# Antibody substitutions against a Rhizoctonia solani inhibitor I9 domain-containing protein

The target, an inhibitor I9 domain-containing protein: MARPPQATPTNLAAFIPCLSGTGIPNSYLVKLKASANLDQHLVSVQAQYHNDSPPFVLQYKFNPDLINGYSASMGQSVLKRLQKRSDVEAIYQTCK

The starting antibody Fv: VH: EVQLVQSGAEVKKPGASVKVSCKASGYTFIYFDIYWVRQAPGQGLEWIGEIMPENGSTNFNEKFKSRATLTVDTSTSTAYLELSSLRSEDTAVYYCARDPSNDYWGQGTLVTVSS VL: DIQMTQSPSSLSASVGDRVTITCKASQNIFDSLAWFQQKPGKAPKGLIRSASTLESGVPSRFSGSGSGTDFTLTISSLQPEDFATYYCQQDYSDETTFGQGTKVEIK

Backbone model:
Amino acid sequence: MARPPQATPTNLAAFIPCLSGTGIPNSYLVKLKASANLDQHLVSVQAQYHNDSPPFVLQYKFNPDLINGYSASMGQSVLKRLQKRSDVEAIYQTCK
Amino acid sequence: EVQLVQSGAEVKKPGASVKVSCKASGYTFIYFDIYWVRQAPGQGLEWIGEIMPENGSTNFNEKFKSRATLTVDTSTSTAYLELSSLRSEDTAVYYCARDPSNDYWGQGTLVTVSS
Amino acid sequence: DIQMTQSPSSLSASVGDRVTITCKASQNIFDSLAWFQQKPGKAPKGLIRSASTLESGVPSRFSGSGSGTDFTLTISSLQPEDFATYYCQQDYSDETTFGQGTKVEIK
């Protein structure tokens, strides 16, 4: 039995802006789902976006046992592509 | 050189299924997503869906979700689109493309559905 | 899903003309818009991603602008090889959609 199409589902990972009111432009913390493979994620994202403007640049990789995620600089279009990935849970803008 | 080479034209009857292949070469297959687009004669582009070869995750246009299956075989660097319960309005050229660079498309596969 | 509406549906212009094509999204898509060129009998070719970033090898006469809901593709000096149909595409939502296309004919 065919399901009628959904009107406007949007399934983006949450984006949380800097709550102190001063965010660092193009600087983000990316939290992956607990089950996601951080190293595999980073290899594919770096391959996809290293030539973008501004480029995707890994800044710091967290210990996966504490937080499965990393910090990186990137442009807004890369941010949106990351928000659409099934392995990304949330993205936070870093604060000054 | 990056290439996406698709399987040849198909002629099908209504109610049948078709499976189109897209063989990738010249790059590391699992690092880039593959999306599928079709174009009916004289019409515009219609996105069907996409697949992430690294983990098999898919997103679909709701119009196709019940009839389309996207798969990959990482050992052969090949992506597949299967469309079932074909109708005459499914007659189109089907393209695969590498996301997100948008620079690399397959040559297209004509699928004709006629009684 | 997000509807993408292009204007005009078709146009005719002379070599050397400045051509603009617009694309309007039914909701805010930020800068998640791409432009494609398709020549008769060929697969589409990406021109612009992220609203304004030219793809590799695309001539500098092509440019993209806009954000939010209103986007423009501009060809600053039309060349004979620019005869084609142009499509916009949003990649903001899970369901990517294309505009209906704009056919550019050279006089």

The site spans two target helices, one carrying Ser44 and Gln48, the other Ser77, Arg81 and Lys84, plus neighboring loops. Numbering is sequential along each chain. Antibody residues are marked heavy-chain or light-chain; unmarked three-letter residues are the target's. All structures and outcomes here are computed, not measured. Each design modifies the incumbent, the best so far.

## Heavy-chain S57T / light-chain T96V

Heavy-chain Ser57 hydrogen-bonds to Ser86; light-chain Thr96 has no steady contact. Would S57T/T96V make binding worse or better?

Far worse, by prediction. The design cannot be placed reliably on the target, so contacts offer no explanation.

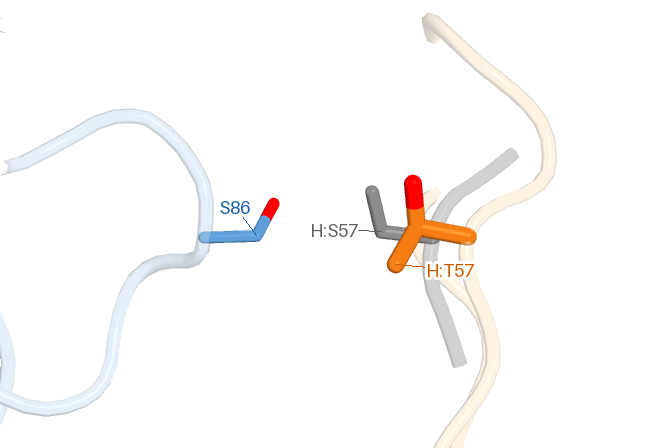
Heavy-chain S57T near Ser86, overlaid on the earlier pose, with the old side chain gray, the new orange and the target blue. Here and below, any dashes link polar atoms that lie close in one sampled model; some don't hold up in repeat predictions, and the text doesn't count them.

## Light-chain R49Q/S93Q

Light-chain Arg49, in the framework, salt-bridges Asp52, and the light-chain Ser93 backbone hydrogen-bonds to Lys84. Is binding weaker or stronger with R49Q/S93Q?

Predicted binding is much weaker. No dependable pose emerges, though losing the charge pair is a plausible cause.

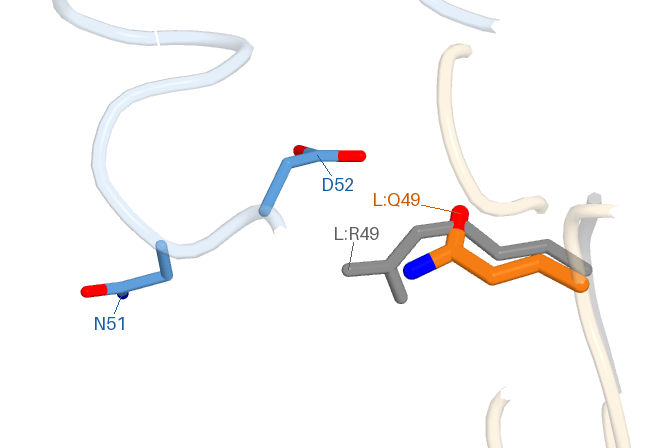
Light-chain R49Q near Asn51 and Asp52, overlaid on the earlier pose.

## Heavy-chain N55L / light-chain D94E

Heavy-chain Asn55 grazes Ser86, and light-chain Asp94 skims Thr10, Asn11 and Lys84. Does N55L/D94E bind less well than the incumbent?

No, it is predicted to bind better and becomes the incumbent. The leucine rests against Asp87 and the glutamate against Thr10, although heavy-chain Asp33 loses its salt bridge to Arg81. Closer packing may outweigh that loss.

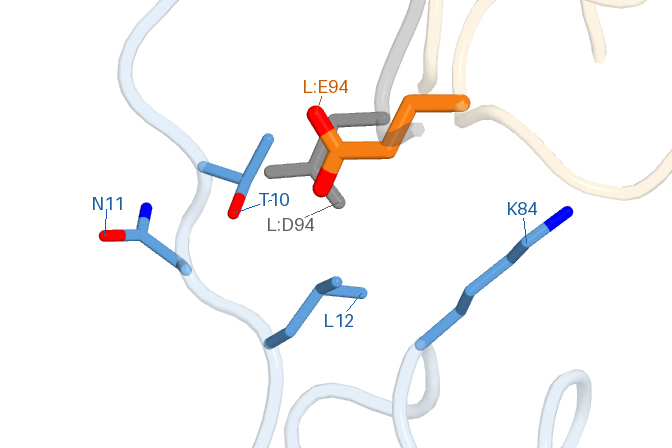
Light-chain D94E with Thr10, Asn11, Leu12 and Lys84.

## Heavy-chain P100A / light-chain S32V

Heavy-chain Pro100, in CDR-H3, lies against Gln48 and Tyr49; light-chain Ser32 brushes Ser77. Could P100A/S32V weaken the interaction?

Unlikely; it is expected to strengthen it greatly, and both substitutions are kept. The alanine retains contact with Gln48, the valine covers Gln76 and Ser77, and heavy-chain Asp33 regains Arg81. CDR-H1 adds backbone hydrogen bonds to Ser44 and Gln48. Valine may fill a gap while removing proline lets the loops settle.

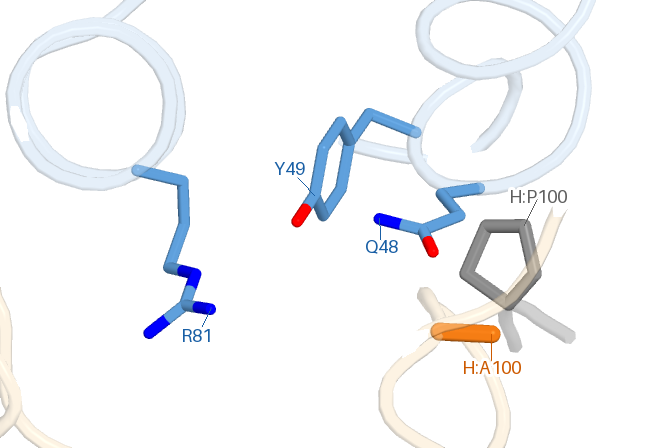
Heavy-chain P100A with Gln48, Tyr49 and Arg81.

## Heavy-chain S57Y / light-chain D91E

Heavy-chain Ser57 bonds to Ser86, and light-chain Asp91, in CDR-L3, salt-bridges Arg81 and Lys84. Would switching to S57Y/D91E improve the binder?

No, it is a large predicted setback. The tyrosine trades a hydrogen bond for packing against Arg85 and Ser86, and the glutamate loses both salt bridges. With charge unchanged, its extra length may be the problem.

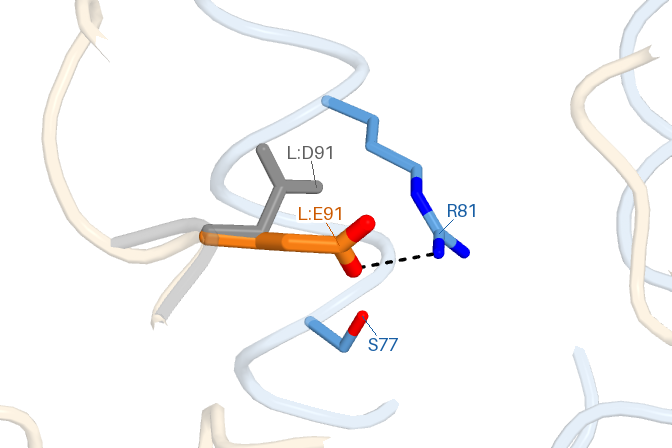
Light-chain D91E with Ser77 and Arg81, the old binder overlaid on the new pose.

## Heavy-chain D103S / light-chain F30N

Heavy-chain Asp103 makes no lasting contact, while light-chain Phe30, in CDR-L1, leans on Gln76. Does D103S/F30N damage binding?

It doesn't; modelled binding improves, making this the incumbent. The asparagine adds a hydrogen bond to Gln76, suggesting that this amide prefers a polar partner. The serine still lacks steady contact, though removing a charge could matter indirectly.

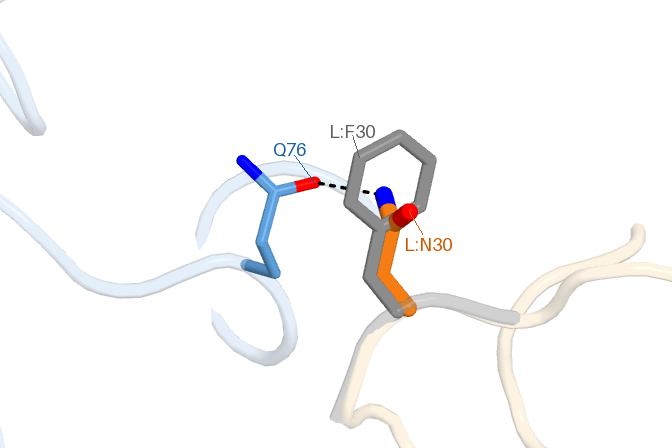
Light-chain F30N with Gln76, the old binder overlaid on the new pose.

## Heavy-chain Y31P/S57A

Heavy-chain Tyr31 covers Val43 and Ser44, its backbone bonding to Ser44 and Gln48; heavy-chain Ser57 bonds to Ser86. Would Y31P/S57A make binding worse or better?

Worse, as computed. The proline keeps only packing against Ser44, and the alanine has no hydroxyl for Ser86. Lost hydrogen bonds at either position could be responsible.

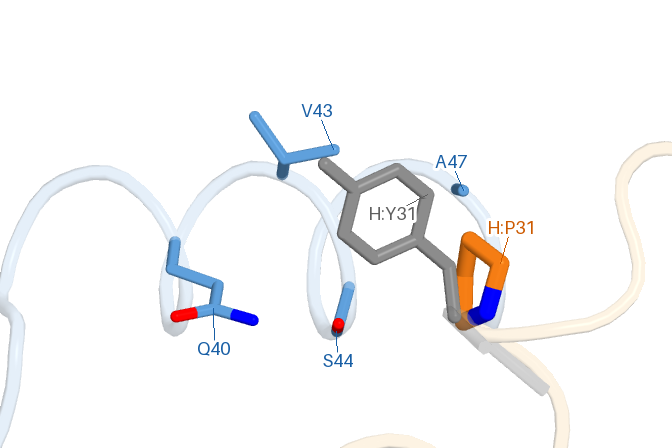
Heavy-chain Y31P with Gln40, Val43, Ser44 and Ala47.

## Light-chain D91L/S93A

Light-chain Asp91 pairs with Arg81 and Lys84, and its backbone, like that of light-chain Ser93, bonds to Lys84. Weaker or stronger with D91L/S93A?

Weaker, the prediction says. The leucine only grazes Lys80, and the alanine Lys84. Heavy-chain Glu50 picks up a salt bridge to Lys84, apparently too little to replace the missing acid.

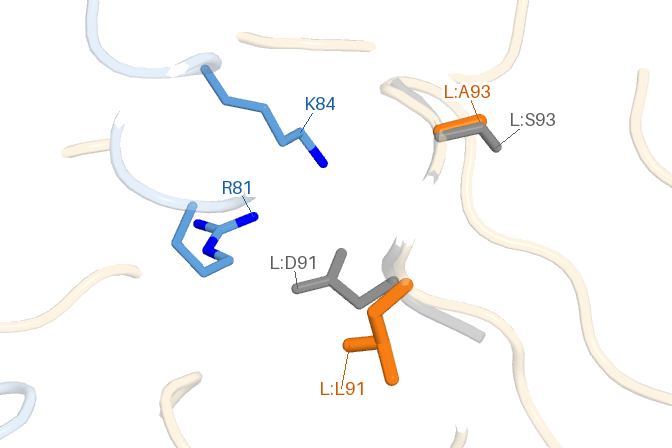
Light-chain D91L/S93A with Arg81 and Lys84.

## Light-chain S50A/D91E

Light-chain Ser50, in CDR-L2, hydrogen-bonds to Ser77, while light-chain Asp91 bridges Arg81 and Lys84. Does S50A/D91E bind less well than the incumbent?

Yes, it is expected to. The alanine loses the Ser77 bond, and the glutamate keeps only a backbone bond to Lys84. Again the longer acid forms neither salt bridge, suggesting that geometry matters alongside charge.

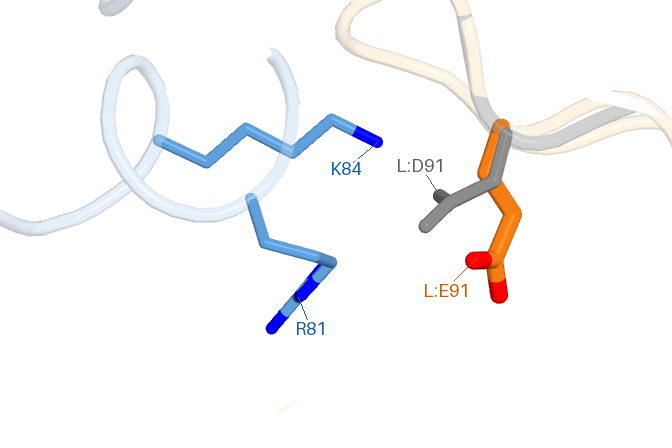
Light-chain D91E with Arg81 and Lys84.

## Heavy-chain M52Q/E54G

In CDR-H2, heavy-chain Met52 lies against Lys84 and Arg85. Heavy-chain Glu54 touches Gln40, hydrogen-bonds to Ser44 and the His41 backbone, and salt-bridges Arg85, but sits near the like-charged Asp87. Could M52Q/E54G weaken the interaction?

Unlikely; predicted binding stays similar, and the incumbent remains. The glycine has no steady contact, while the glutamine bonds to the Lys84 and Ser86 backbones. Those bonds and reduced repulsion may offset the losses.

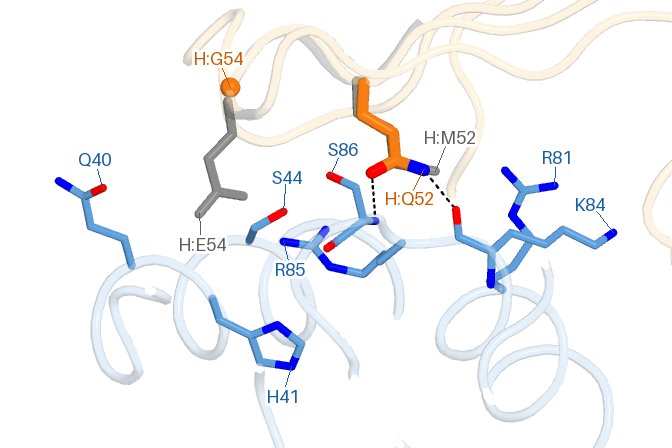
Heavy-chain M52Q/E54G with Gln40, His41, Ser44, Lys84, Arg85 and Ser86.

## Heavy-chain E54S / light-chain D31S

Heavy-chain Glu54 has those same contacts, and light-chain Asp31 scarcely reaches Gln76 and Ser77. Would switching to E54S/D31S improve the binder?

No, it is a lateral move in the model and is not kept. Both serines make only glancing contact. The glutamate seems dispensable, perhaps because repulsion from Asp87 cancels part of its benefit.

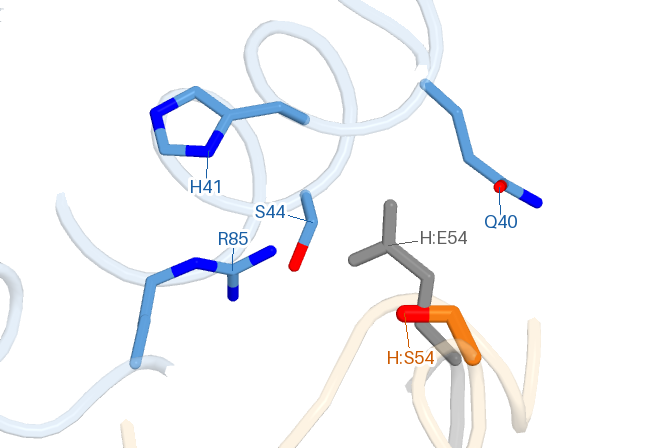
Heavy-chain E54S with Gln40, His41, Ser44 and Arg85.

## Heavy-chain E54T / light-chain T96V

Heavy-chain Glu54 engages Gln40, His41, Ser44 and Arg85; light-chain Thr96 now brushes Lys84. Does E54T/T96V damage binding?

It does; computed binding suffers. The new threonine keeps only Gln40, the valine still brushes Lys84, and heavy-chain Ser101 loses its bond to the Asn51 backbone. Other replacements for the glutamate are tolerated and both T96V designs lose, so suspicion falls on the valine, though its contacts show no cause.

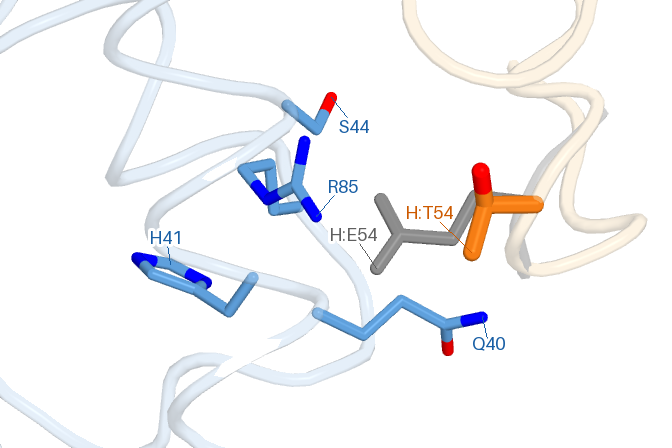
Heavy-chain E54T with Gln40, His41, Ser44 and Arg85.

## Light-chain V32L/R49L

Light-chain Val32 covers Gln76 and Ser77; light-chain Arg49 rests against Tyr49 and salt-bridges Asp52. Would V32L/R49L make binding worse or better?

Far worse, as modelled. Light-chain Leu32 additionally reaches Lys80, but light-chain Leu49 disengages, and heavy-chain Asp99 loses its bonds to Tyr49 and Arg81. The missing salt bridges are a likely cause, though the bulkier light-chain Leu32 may contribute.

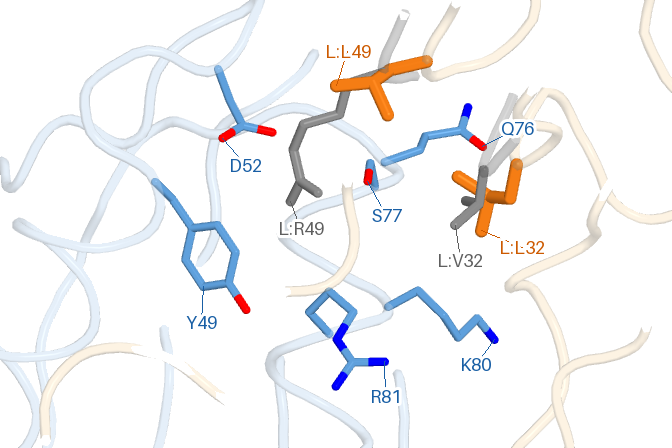
Light-chain V32L/R49L with Tyr49, Asp52, Gln76, Ser77, Lys80 and Arg81.

## Heavy-chain Y31Q / light-chain S50K

Heavy-chain Tyr31 lies over Val43 and Ser44, and light-chain Ser50 bonds to Ser77. Weaker or stronger with Y31Q/S50K?

Much weaker, by prediction. The glutamine touches Ala47 but gives up Val43 and the backbone bond to Ser44. The lysine bonds to the Ser53 backbone instead of Ser77. CDR-H3 also loses contacts with Gln48 and Tyr49, suggesting a wider disturbance.

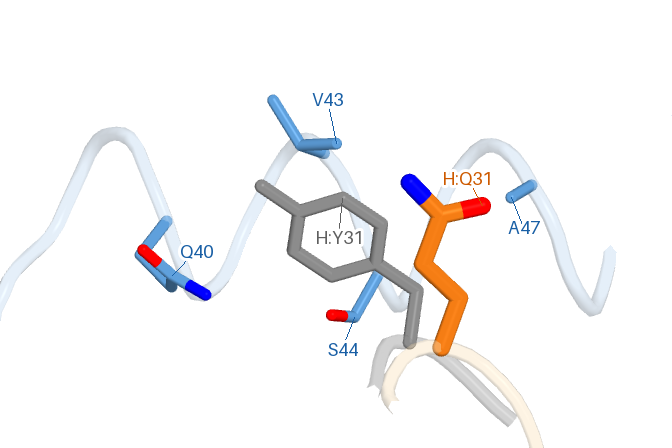
Heavy-chain Y31Q with Gln40, Val43, Ser44 and Ala47.

## Heavy-chain D33Y/E50Y

Heavy-chain Asp33 and heavy-chain Glu50 both salt-bridge Arg81. Does D33Y/E50Y bind less well than the incumbent?

Yes, far less well in the model. Heavy-chain Tyr33 bonds to the Arg81 and Arg85 backbones, and heavy-chain Tyr50 meets Lys84, while heavy-chain Met52 loses its packing. Bulky neutral rings probably cannot replace two acids around an arginine.

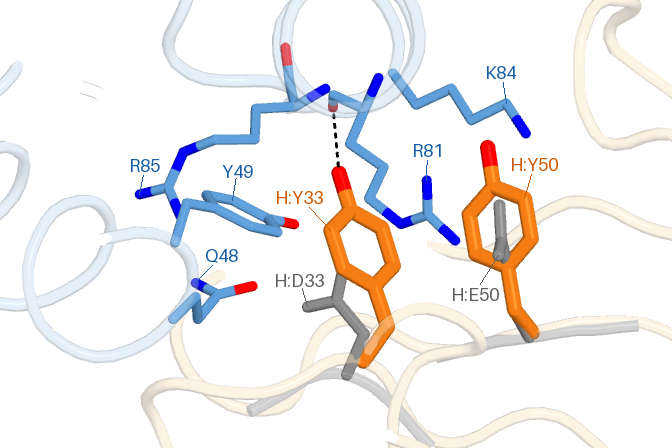
Heavy-chain D33Y/E50Y with Gln48, Tyr49, Arg81, Lys84 and Arg85, the old binder overlaid on the new pose.

## Which design comes out best?

Heavy-chain N55L/P100A/D103S with light-chain F30N/S32V/D94E, predicted to bind far better than the start: VH: EVQLVQSGAEVKKPGASVKVSCKASGYTFIYFDIYWVRQAPGQGLEWIGEIMPELGSTNFNEKFKSRATLTVDTSTSTAYLELSSLRSEDTAVYYCARDASNSYWGQGTLVTVSS VL: DIQMTQSPSSLSASVGDRVTITCKASQNINDVLAWFQQKPGKAPKGLIRSASTLESGVPSRFSGSGSGTDFTLTISSLQPEDFATYYCQQDYSEETTFGQGTKVEIK

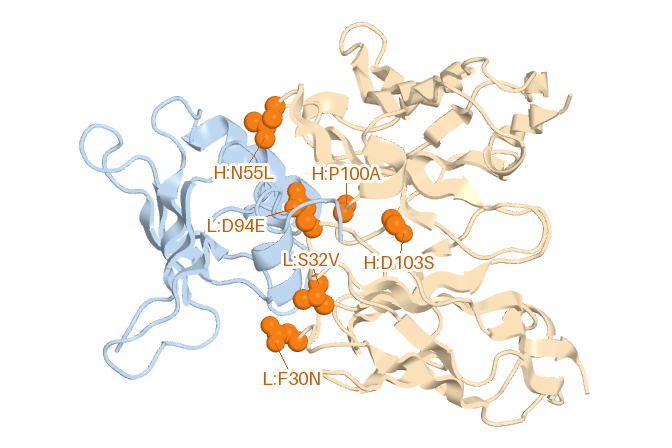
The final complex, target pale blue and binder pale orange, with substituted side chains as orange spheres.

## What does this target want from a binder?

The predictions favor acids around Arg81 and Lys84: heavy-chain Asp33, Glu50 and Asp99, plus the short light-chain Asp91. They also favor the positive light-chain Arg49 opposite Asp52, the heavy-chain Tyr31 ring over Val43, and small hydroxyl side chains at heavy-chain 57 and light-chain 50 for Ser86 and Ser77.

Predicted gains come with alanine at heavy-chain 100, valine at light-chain 32, an amide at light-chain 30, and added packing from heavy-chain Leu55 and light-chain Glu94. Heavy-chain 54 appears to tolerate glycine or serine. Every substitution is tested in a pair, so these individual preferences are inferences.

The predictions argue against neutralizing the acids around Arg81, lengthening light-chain Asp91, removing the charge of light-chain Arg49, replacing the hydrogen-bonding serines and, more tentatively, placing valine at light-chain 96.